# Nanobody interface with a RelE/StbE family toxin

Target, a RelE/StbE family addiction module toxin: MLNAEYTKAFQRDIKRLKRKHVDFTELKNVIRLVLEDTDEAKETLRRRHRAHRLQGGEWERVVECHVGNAGDWLAVWIREDGTAWFLRTGTHEEIFGN

Starting nanobody (VHH): QLQLQESGPGLVKPSETLSLTCTVSGGSVSDFFYYWGWIRQPPGKGLEWIGHIWFNNFTQYEPSLENRVTISVDTSKNQFSLKLSSVTAADTAVYYCARKDLKTETYHRGQGTLVTVSS

Predicted complex (target, then binder):
């Protein structure tokens, strides 16, 4: 089990999503799988949520995945020293700017 | 200790491109926990956010400036830059480079540099 840390940016993203009345069930499941950090949990993230590293250089330490089956909802995190840091969640445009 | 230092011309002619560089010491422009950005303060006005870059690739800009602004990173020099095209007198301001910490949502900014657009 990894320790969980949530950036204030991630917390602000959650507040924005709460105002839109989205269902957080799938995001909670993504967070659980990330924190489990077992081979089975990682495979579920890859298969069900299409988890992958961002491209290039230091970015390859950062993982993104799709929260739901439809729509544009991503979660972005980094694993560092037994801790999972959740950086951002939301649409691709909200997180990356395009 | 983190330090941000703006550099570039203090005088730019109308219709030309304003170009500034921020040199970072005591930190890395490649760090995932930070946005690297630019803000400005026109004479007699408040601070205006221009934009920022994350991962040297992912930019967000103030919508009213979006068509004229480019922010980029040079990781080899530990620098990031601002280009603002087609300037007018309205772009005269003190320009600051800034780091936003995603963990705390706090800013660290440089000393600022005055850029005057003069015909």
């Amino acid at each position: 089990m990894l320790n969980a840390e949530y950036t204030k940016a991630f917390q602000r993203d959650i507040k924005r999503l709460k105002r839109k009345h989205v269902d957080f069930t799938e995001l909670k499941n993504v967070i659980r799988l990330v924190l489990e950090d077992t081979d089975e949990a990682k495979e579920t993230l890859r298969r069900r949520h299409r988890a992958h590293r961002l491209q290039g250089g230091e970015w390859e330490r950062v993982v993104e995945c799709h929260v739901g089956n439809a729509g544009d909802w991503l979660a972005v995190w980094i694993r560092e020293d037994g801790t999972a840091w959740f950086l951002r969640t939301g649409t691709h445009e909200e997180i990356f700017g395009n | 200790q983190l330090q941000l230092q703006e550099s570039g011309p203090g005088l730019v002619k109308p219709s030309e491109t304003l170009s500034l560089t921020c040199t970072v010491s005591g930190g890395s422009v490649s760090d995932f926990f930070y946005y690297w950005g630019w803000i400005r303060q026109p004479p007699g006005k408040g601070l205006e956010w221009i934009g920022h870059i994350w991962f040297n690739n992912f930019t967000q800009y103030e919508p009213s400036l979006e068509n004229r602004v480019t922010i980029s990173v040079d990781t080899s020099k530990n620098q990031f830059s601002l280009k603002l095209s087609s300037v007018t007198a309205a772009d005269t301001a003190v320009y600051y480079c800034a780091r936003k910490d995603l963990k705390t949502e706090t800013y660290h900014r440089g000393q600022g540099t005055l850029v005057t657009v003069s015909s």

The site includes the target's K8, A9 and R12 on a helix, I78, W85, L87 and R88 on strands, a loop around W59, and a C-terminal stretch around F96. Numbering is sequential along each chain, with no antibody scheme applied.

All structures and binding effects here are computational predictions, not measurements. Each candidate is compared with the reference, the best design up to that point, beginning with the starting nanobody.

## The R12 helix and the strands

Adding L102R and E105W to the binder is predicted to weaken binding. In the reference's CDR3, L102 forms backbone hydrogen bonds with target K8 and A9, and E105 forms a salt bridge with target R12. The candidate cannot be placed reliably. Losing an acid and adding a positive charge beside a basic helix may be the problem, though the swaps are not tested separately.

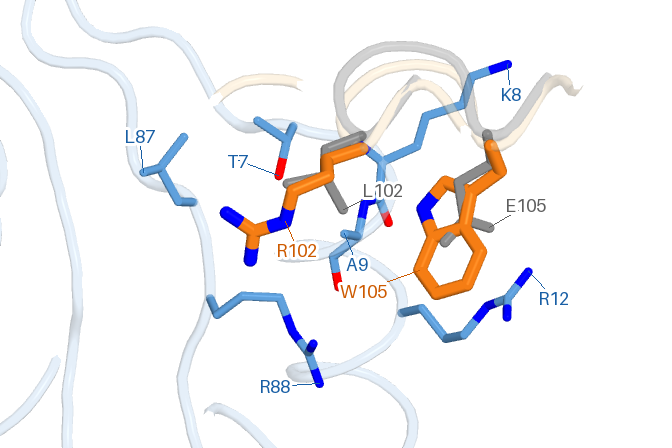
L102R and E105W overlaid on the reference pose near target K8, A9 and R12, with old side chains gray, new ones orange and target residues blue. Each close-up shows one of several predicted models, with close polar atoms joined by dashes; only those that persist from model to model count as bonds in the text.

Due to Y35G, the modeled interaction is undermined. This CDR1 tyrosine hydrogen-bonds to target R88, and glycine has no side chain to do the same. The candidate's position on the target is uncertain.

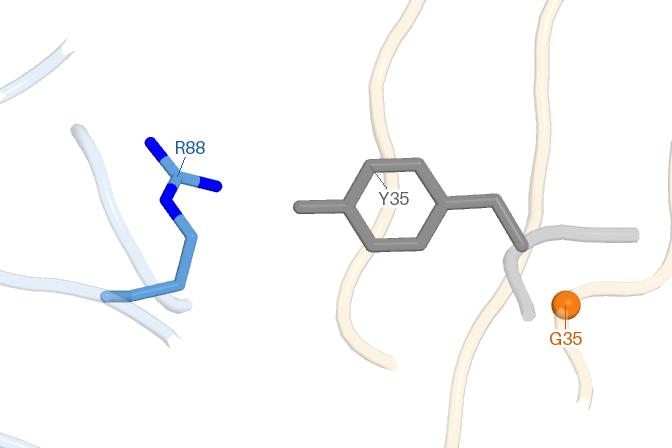
Y35G beside target R88.

What is modeled next is F33L, and it appears to impair binding. The CDR1 phenylalanine lies against target W85 and L87. Leucine may cover this hydrophobic patch less fully, although there is no dependable structure to confirm that. The starting design remains the reference.

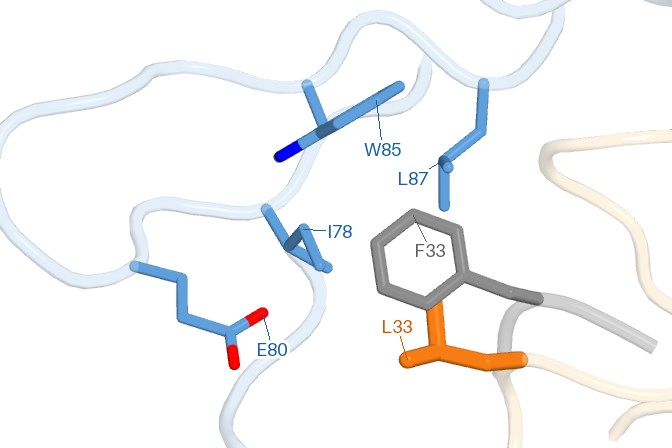
F33L with target I78, E80, W85 and L87.

## The W59 loop and F96

Adding F55L and N56G to CDR2 is predicted to make binding much tighter, and both swaps enter the reference. L55 keeps the backbone hydrogen bond to target W59 and the contacts with W59 and V62, but no longer reaches target L54. G56 only grazes target W59, where the asparagine rested, and binder Q60 loses its hydrogen bond to the target E94 backbone. These losses do not explain the gain. A smaller side chain and a flexible glycine may let the loop settle more comfortably, but neither swap can be credited alone.

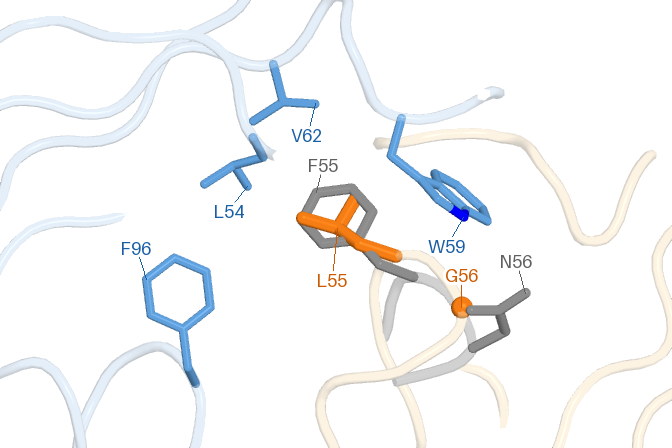
F55L and N56G with target L54, W59, V62 and F96.

Due to F58A, the predicted interaction is reinforced, and the swap is kept. The phenylalanine touches target L54 and F96, while alanine retains only F96. Around it, binder L55 trades target V62 for F96, binder T59 gains a backbone hydrogen bond with F96, and binder Q60 regains its bond to target E94. Removing the ring seems to let CDR2 approach the target's C-terminal stretch.

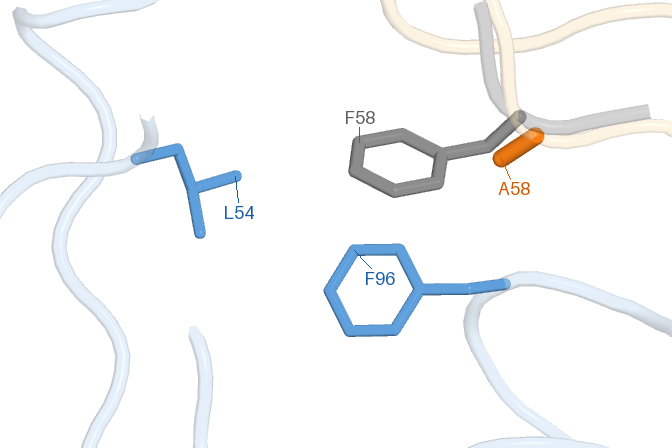
F58A with target L54 and F96.

The swap modeled here is F32P in CDR1, and it appears to enhance binding, so it too joins the reference. The phenylalanine contacts target R61, V62 and I78, whereas proline meets only V62. Binder T59 also loses its bond to target F96. The contacts offer no clear reason for the improvement, though proline may hold the loop in a suitable shape.

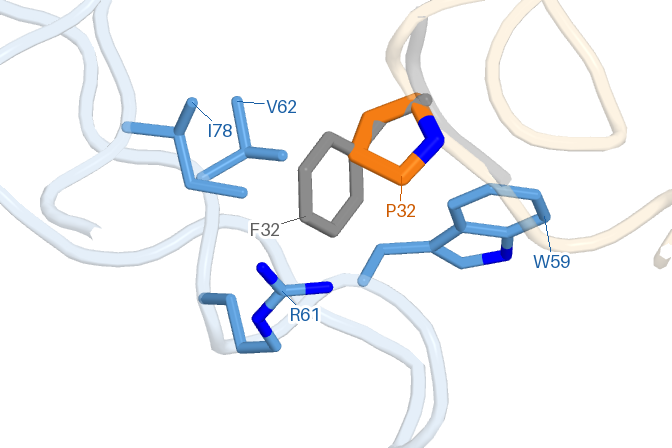
F32P with target W59, R61, V62 and I78.

## Around target K8, W85 and E58

Adding E105D is expected to make binding no different, so the reference stands. Aspartate keeps both the contact with target K8 and the salt bridge with target R12, while binder T59 recovers its bond to target F96. The shorter acid apparently reaches far enough.

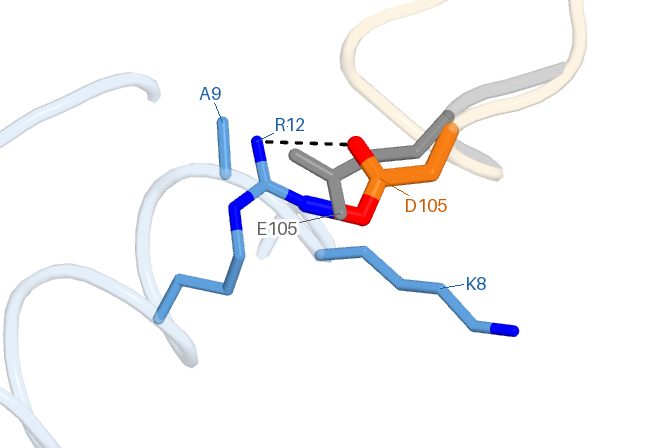
E105D with target K8, A9 and R12.

Due to S30G and K103S together, the modeled interaction is severely undermined. Binder S30 hydrogen-bonds to target E58 and rests against E58 and W59, and glycine gives up nearly all of this. S103 keeps the lysine's backbone bond to target K8 and its contact with target W85, and adds target T7, but lacks its length and charge. Either swap could contribute, and neither is kept.

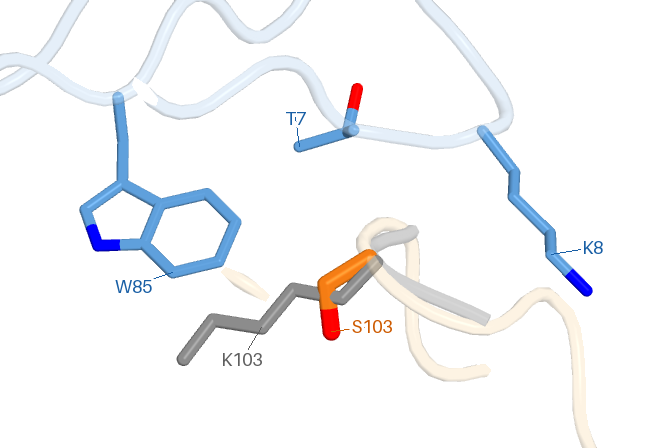
K103S with target T7, K8 and W85.

Modeled as a pair, K103R and E105D appear to leave binding unaffected and are not carried forward. R103 holds the same contacts with target K8 and W85, and D105 still pairs with target R12. Both charges are preserved, and the loss of binder L55's backbone bond to target W59 has no evident cost.

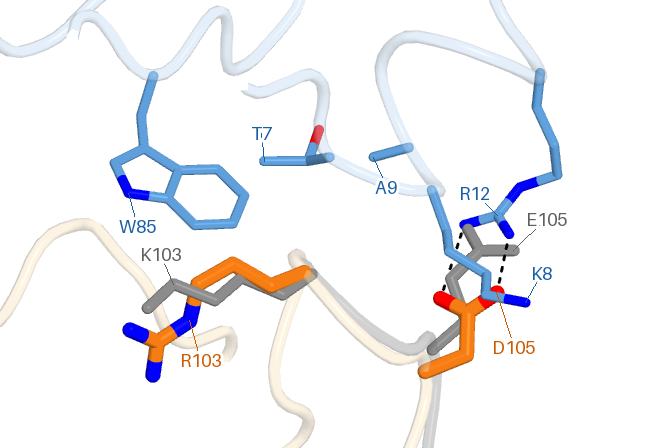
K103R and E105D with target K8, R12 and W85.

Adding K103L is predicted to make binding far weaker. Like serine, leucine keeps the backbone bond to target K8 and touches target T7 and W85, while binder P32 gains contact with target I78. The contacts therefore do not account for the drop. Both leucine and serine remove the positive charge, which suggests that charge matters here even without a visible salt bridge.

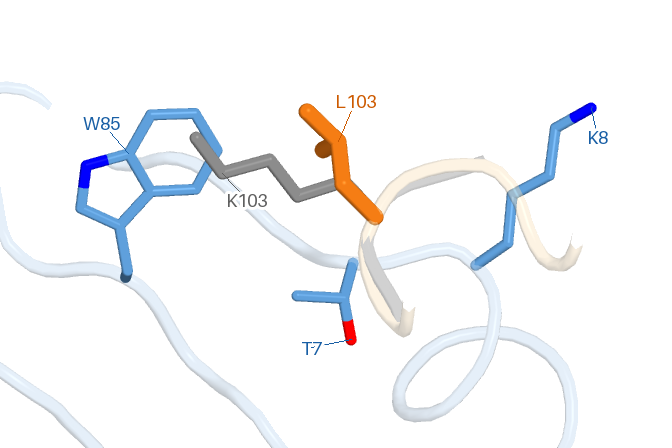
K103L with target T7, K8 and W85.

With K103R alone, the computed interaction is undisturbed, and the reference keeps lysine. Arginine preserves the backbone bond to target K8 and lies against target W85, although binder L55 again loses its bond to target W59. A long, positively charged side chain can interact favorably with a tryptophan ring, which would fit all the variants at 103.

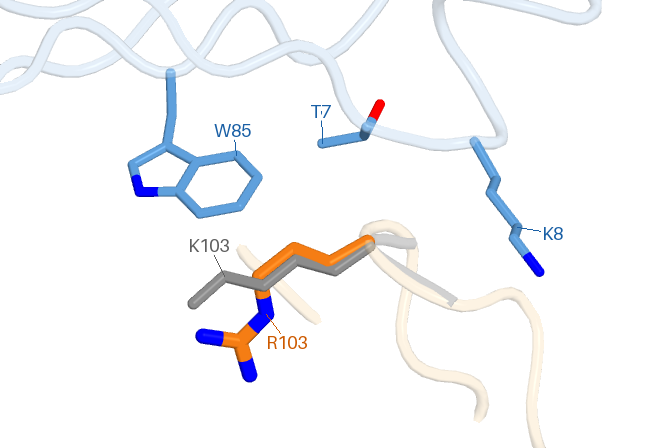
K103R with target T7, K8 and W85.

## CDR1 and CDR2 against the strands and loops

What is modeled in this case is D31R with F33W, and the pair appears to impair binding. D31 only brushes target W59, whereas R31 forms a salt bridge with target E80 but also sits near the positive target R61. W33 meets the same target residues as phenylalanine: I78, W85 and L87. Charge repulsion, the larger ring or both may be responsible, and neither swap is kept.

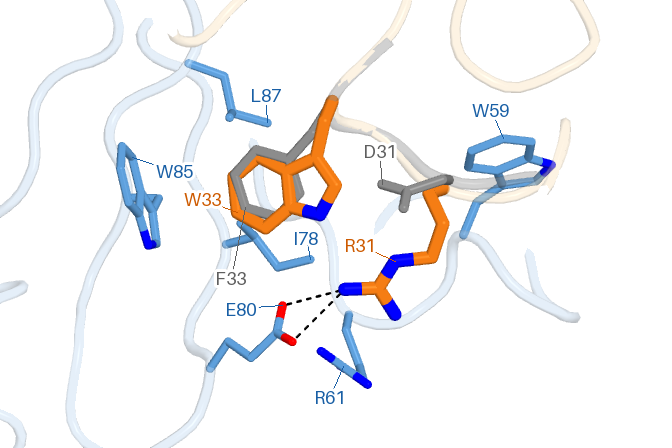
D31R and F33W with target R61, I78, E80, W85 and L87.

Adding S30E is expected to leave binding about the same, and serine stays. Glutamate still lies against target E58 and W59 but makes no hydrogen bond to E58, and binder L55's bond to W59 also goes. The serine's hydrogen bond thus seems dispensable.

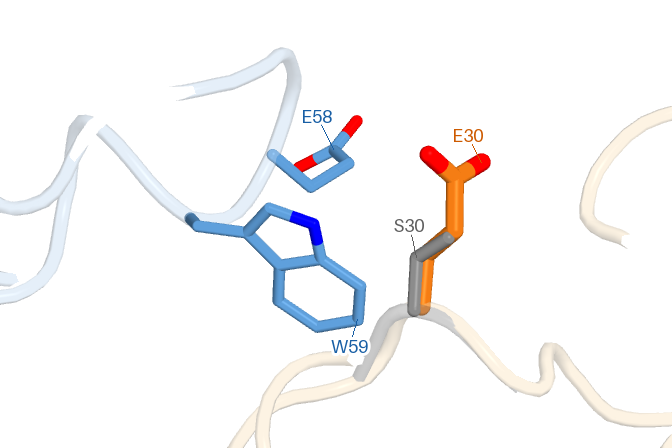
S30E with target E58 and W59.

Due to A58L, the predicted interaction is undermined. Leucine still touches target F96, but its neighbors suffer: binder L55 loses its hydrogen bond to target W59 and its contact with F96, and binder Q60 loses its bond to target E94. Since alanine outranks both leucine and phenylalanine, bulk here probably keeps CDR2 from seating closely.

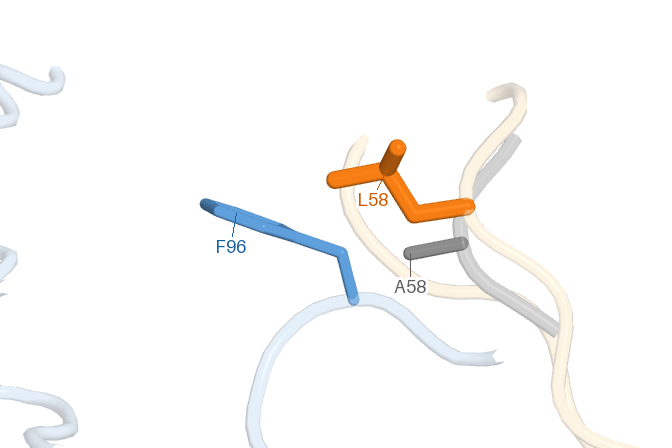
A58L beside target F96.

The next swap modeled is V29L, which appears to leave binding unaffected and is not adopted. Valine and leucine both lie at the fringe of the interface, scarcely reaching target W59. Neighboring binder S30 loses its contact with that tryptophan without apparent penalty.

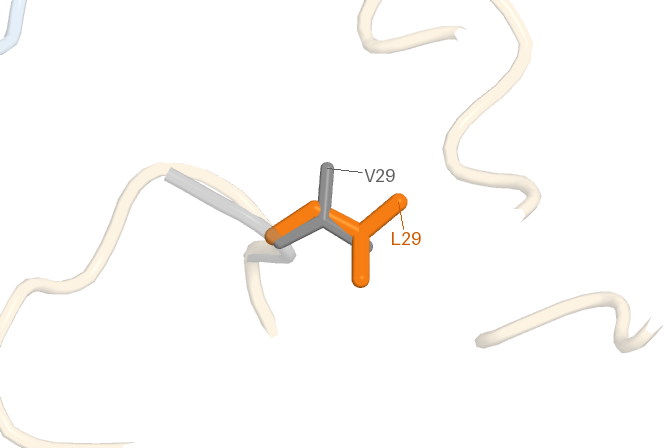
V29L, with no target residue near enough to draw.

Adding G56H is predicted to make little difference to binding, so glycine remains. Histidine leans on target W59, which glycine hardly reaches, and binder T59 gains a backbone bond with target F96. Meanwhile, binder L55 loses its bond to W59 and its contact with F96. The gains and losses may cancel.

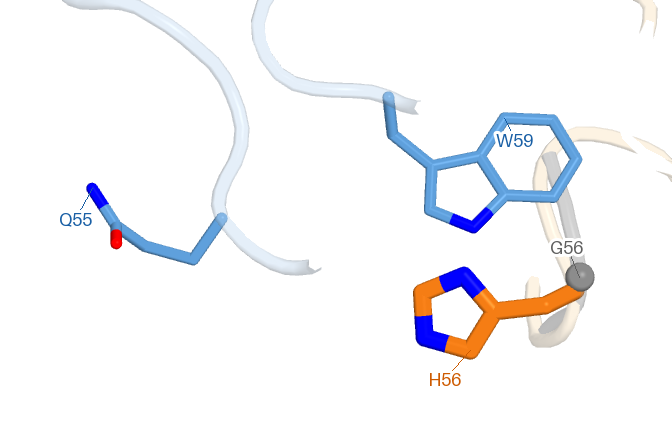
G56H with target Q55 and W59.

Due to L55Y, the modeled interaction is weakened. Tyrosine keeps contact with target W59 and F96, adds target L54 and Q55, and hydrogen-bonds to the Q55 backbone, while the leucine's bond to W59 is lost. Nearby contacts also rearrange: binder P32 and W54 now touch target W59, and binder S30 exchanges its bond to target E58 and its packing against W59 for a backbone bond to W59. An aromatic ring here may disturb the fit around this target loop despite reaching more of it.

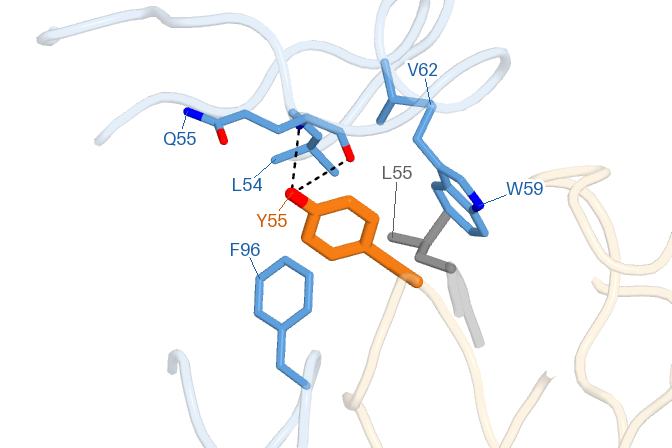
L55Y with target L54, Q55, W59, V62 and F96.

## Around target R88

What is modeled here is L102M, and it appears to leave binding unchanged, so leucine stays. Methionine keeps the backbone bonds with target K8 and A9 and the contacts with target T7, A9 and R88, and extends to target L87. Either hydrophobic side chain seems to fill the space adequately.

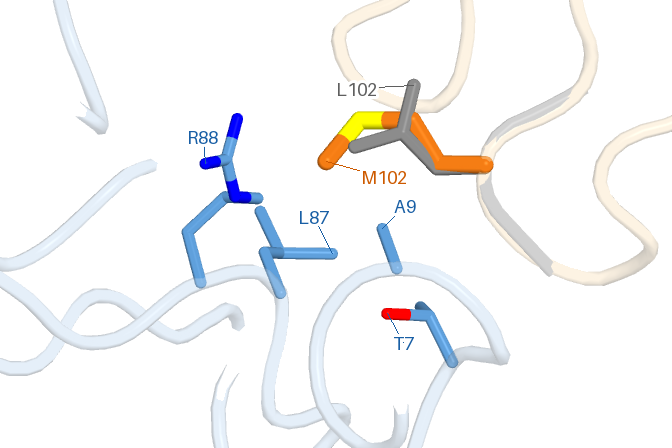
L102M with target T7, A9, L87 and R88.

Adding Q60K is expected to make binding no different, and the reference is unchanged. Lysine retains the hydrogen bond to the target E94 backbone and adds contact with target E94 and G97. Its charge sits near target R88, however, and binder L55 loses its bond to target W59, which may offset any benefit.

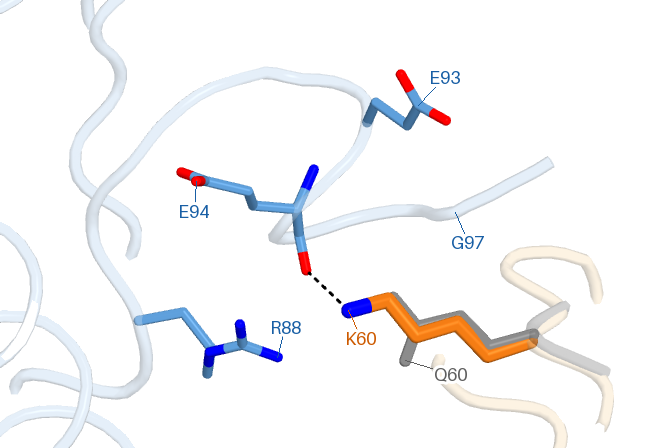
Q60K with target R88, E93, E94 and G97.

## The whole interface

The best design carries F32P, F55L, N56G and F58A. It is predicted to bind far better than the starting nanobody, and its interface is modeled with confidence.

Its sequence: QLQLQESGPGLVKPSETLSLTCTVSGGSVSDPFYYWGWIRQPPGKGLEWIGHIWLGNATQYEPSLENRVTISVDTSKNQFSLKLSSVTAADTAVYYCARKDLKTETYHRGQGTLVTVSS

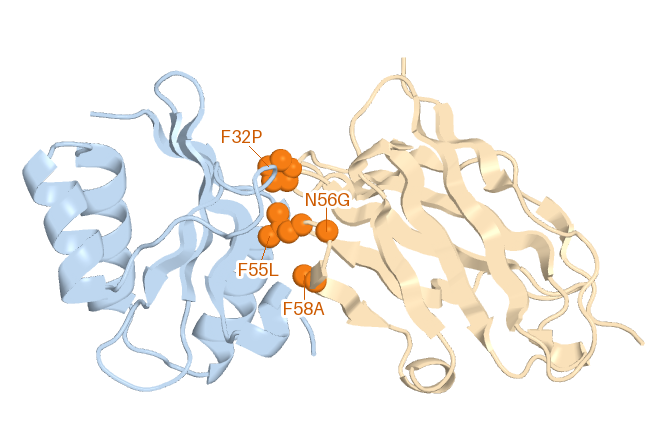
The final complex, with the target pale blue, the binder pale orange and side chains that differ from the start as orange spheres.

The predictions favor a binder that covers the target's strands with aromatics: F33 against target I78, W85 and L87, and Y35 hydrogen-bonded to target R88. Binder W54, which is never varied, spans target L87, R88, I95 and F96. Around this center, they favor more compact residues, with proline at 32, leucine at 55 alongside glycine at 56, and alanine at 58.

In CDR3, they favor backbone pairing with target K8 and A9, leucine or methionine at 102, lysine or arginine at 103, and an acid at 105 facing target R12. Binder positions 29, 30, 56 and 60 tolerate the single swaps tried.

The predictions argue most strongly against an uncharged residue at binder position 103. They also disfavor bulk at 58, tyrosine at 55, and replacing the ring at 33 or 35 with something smaller.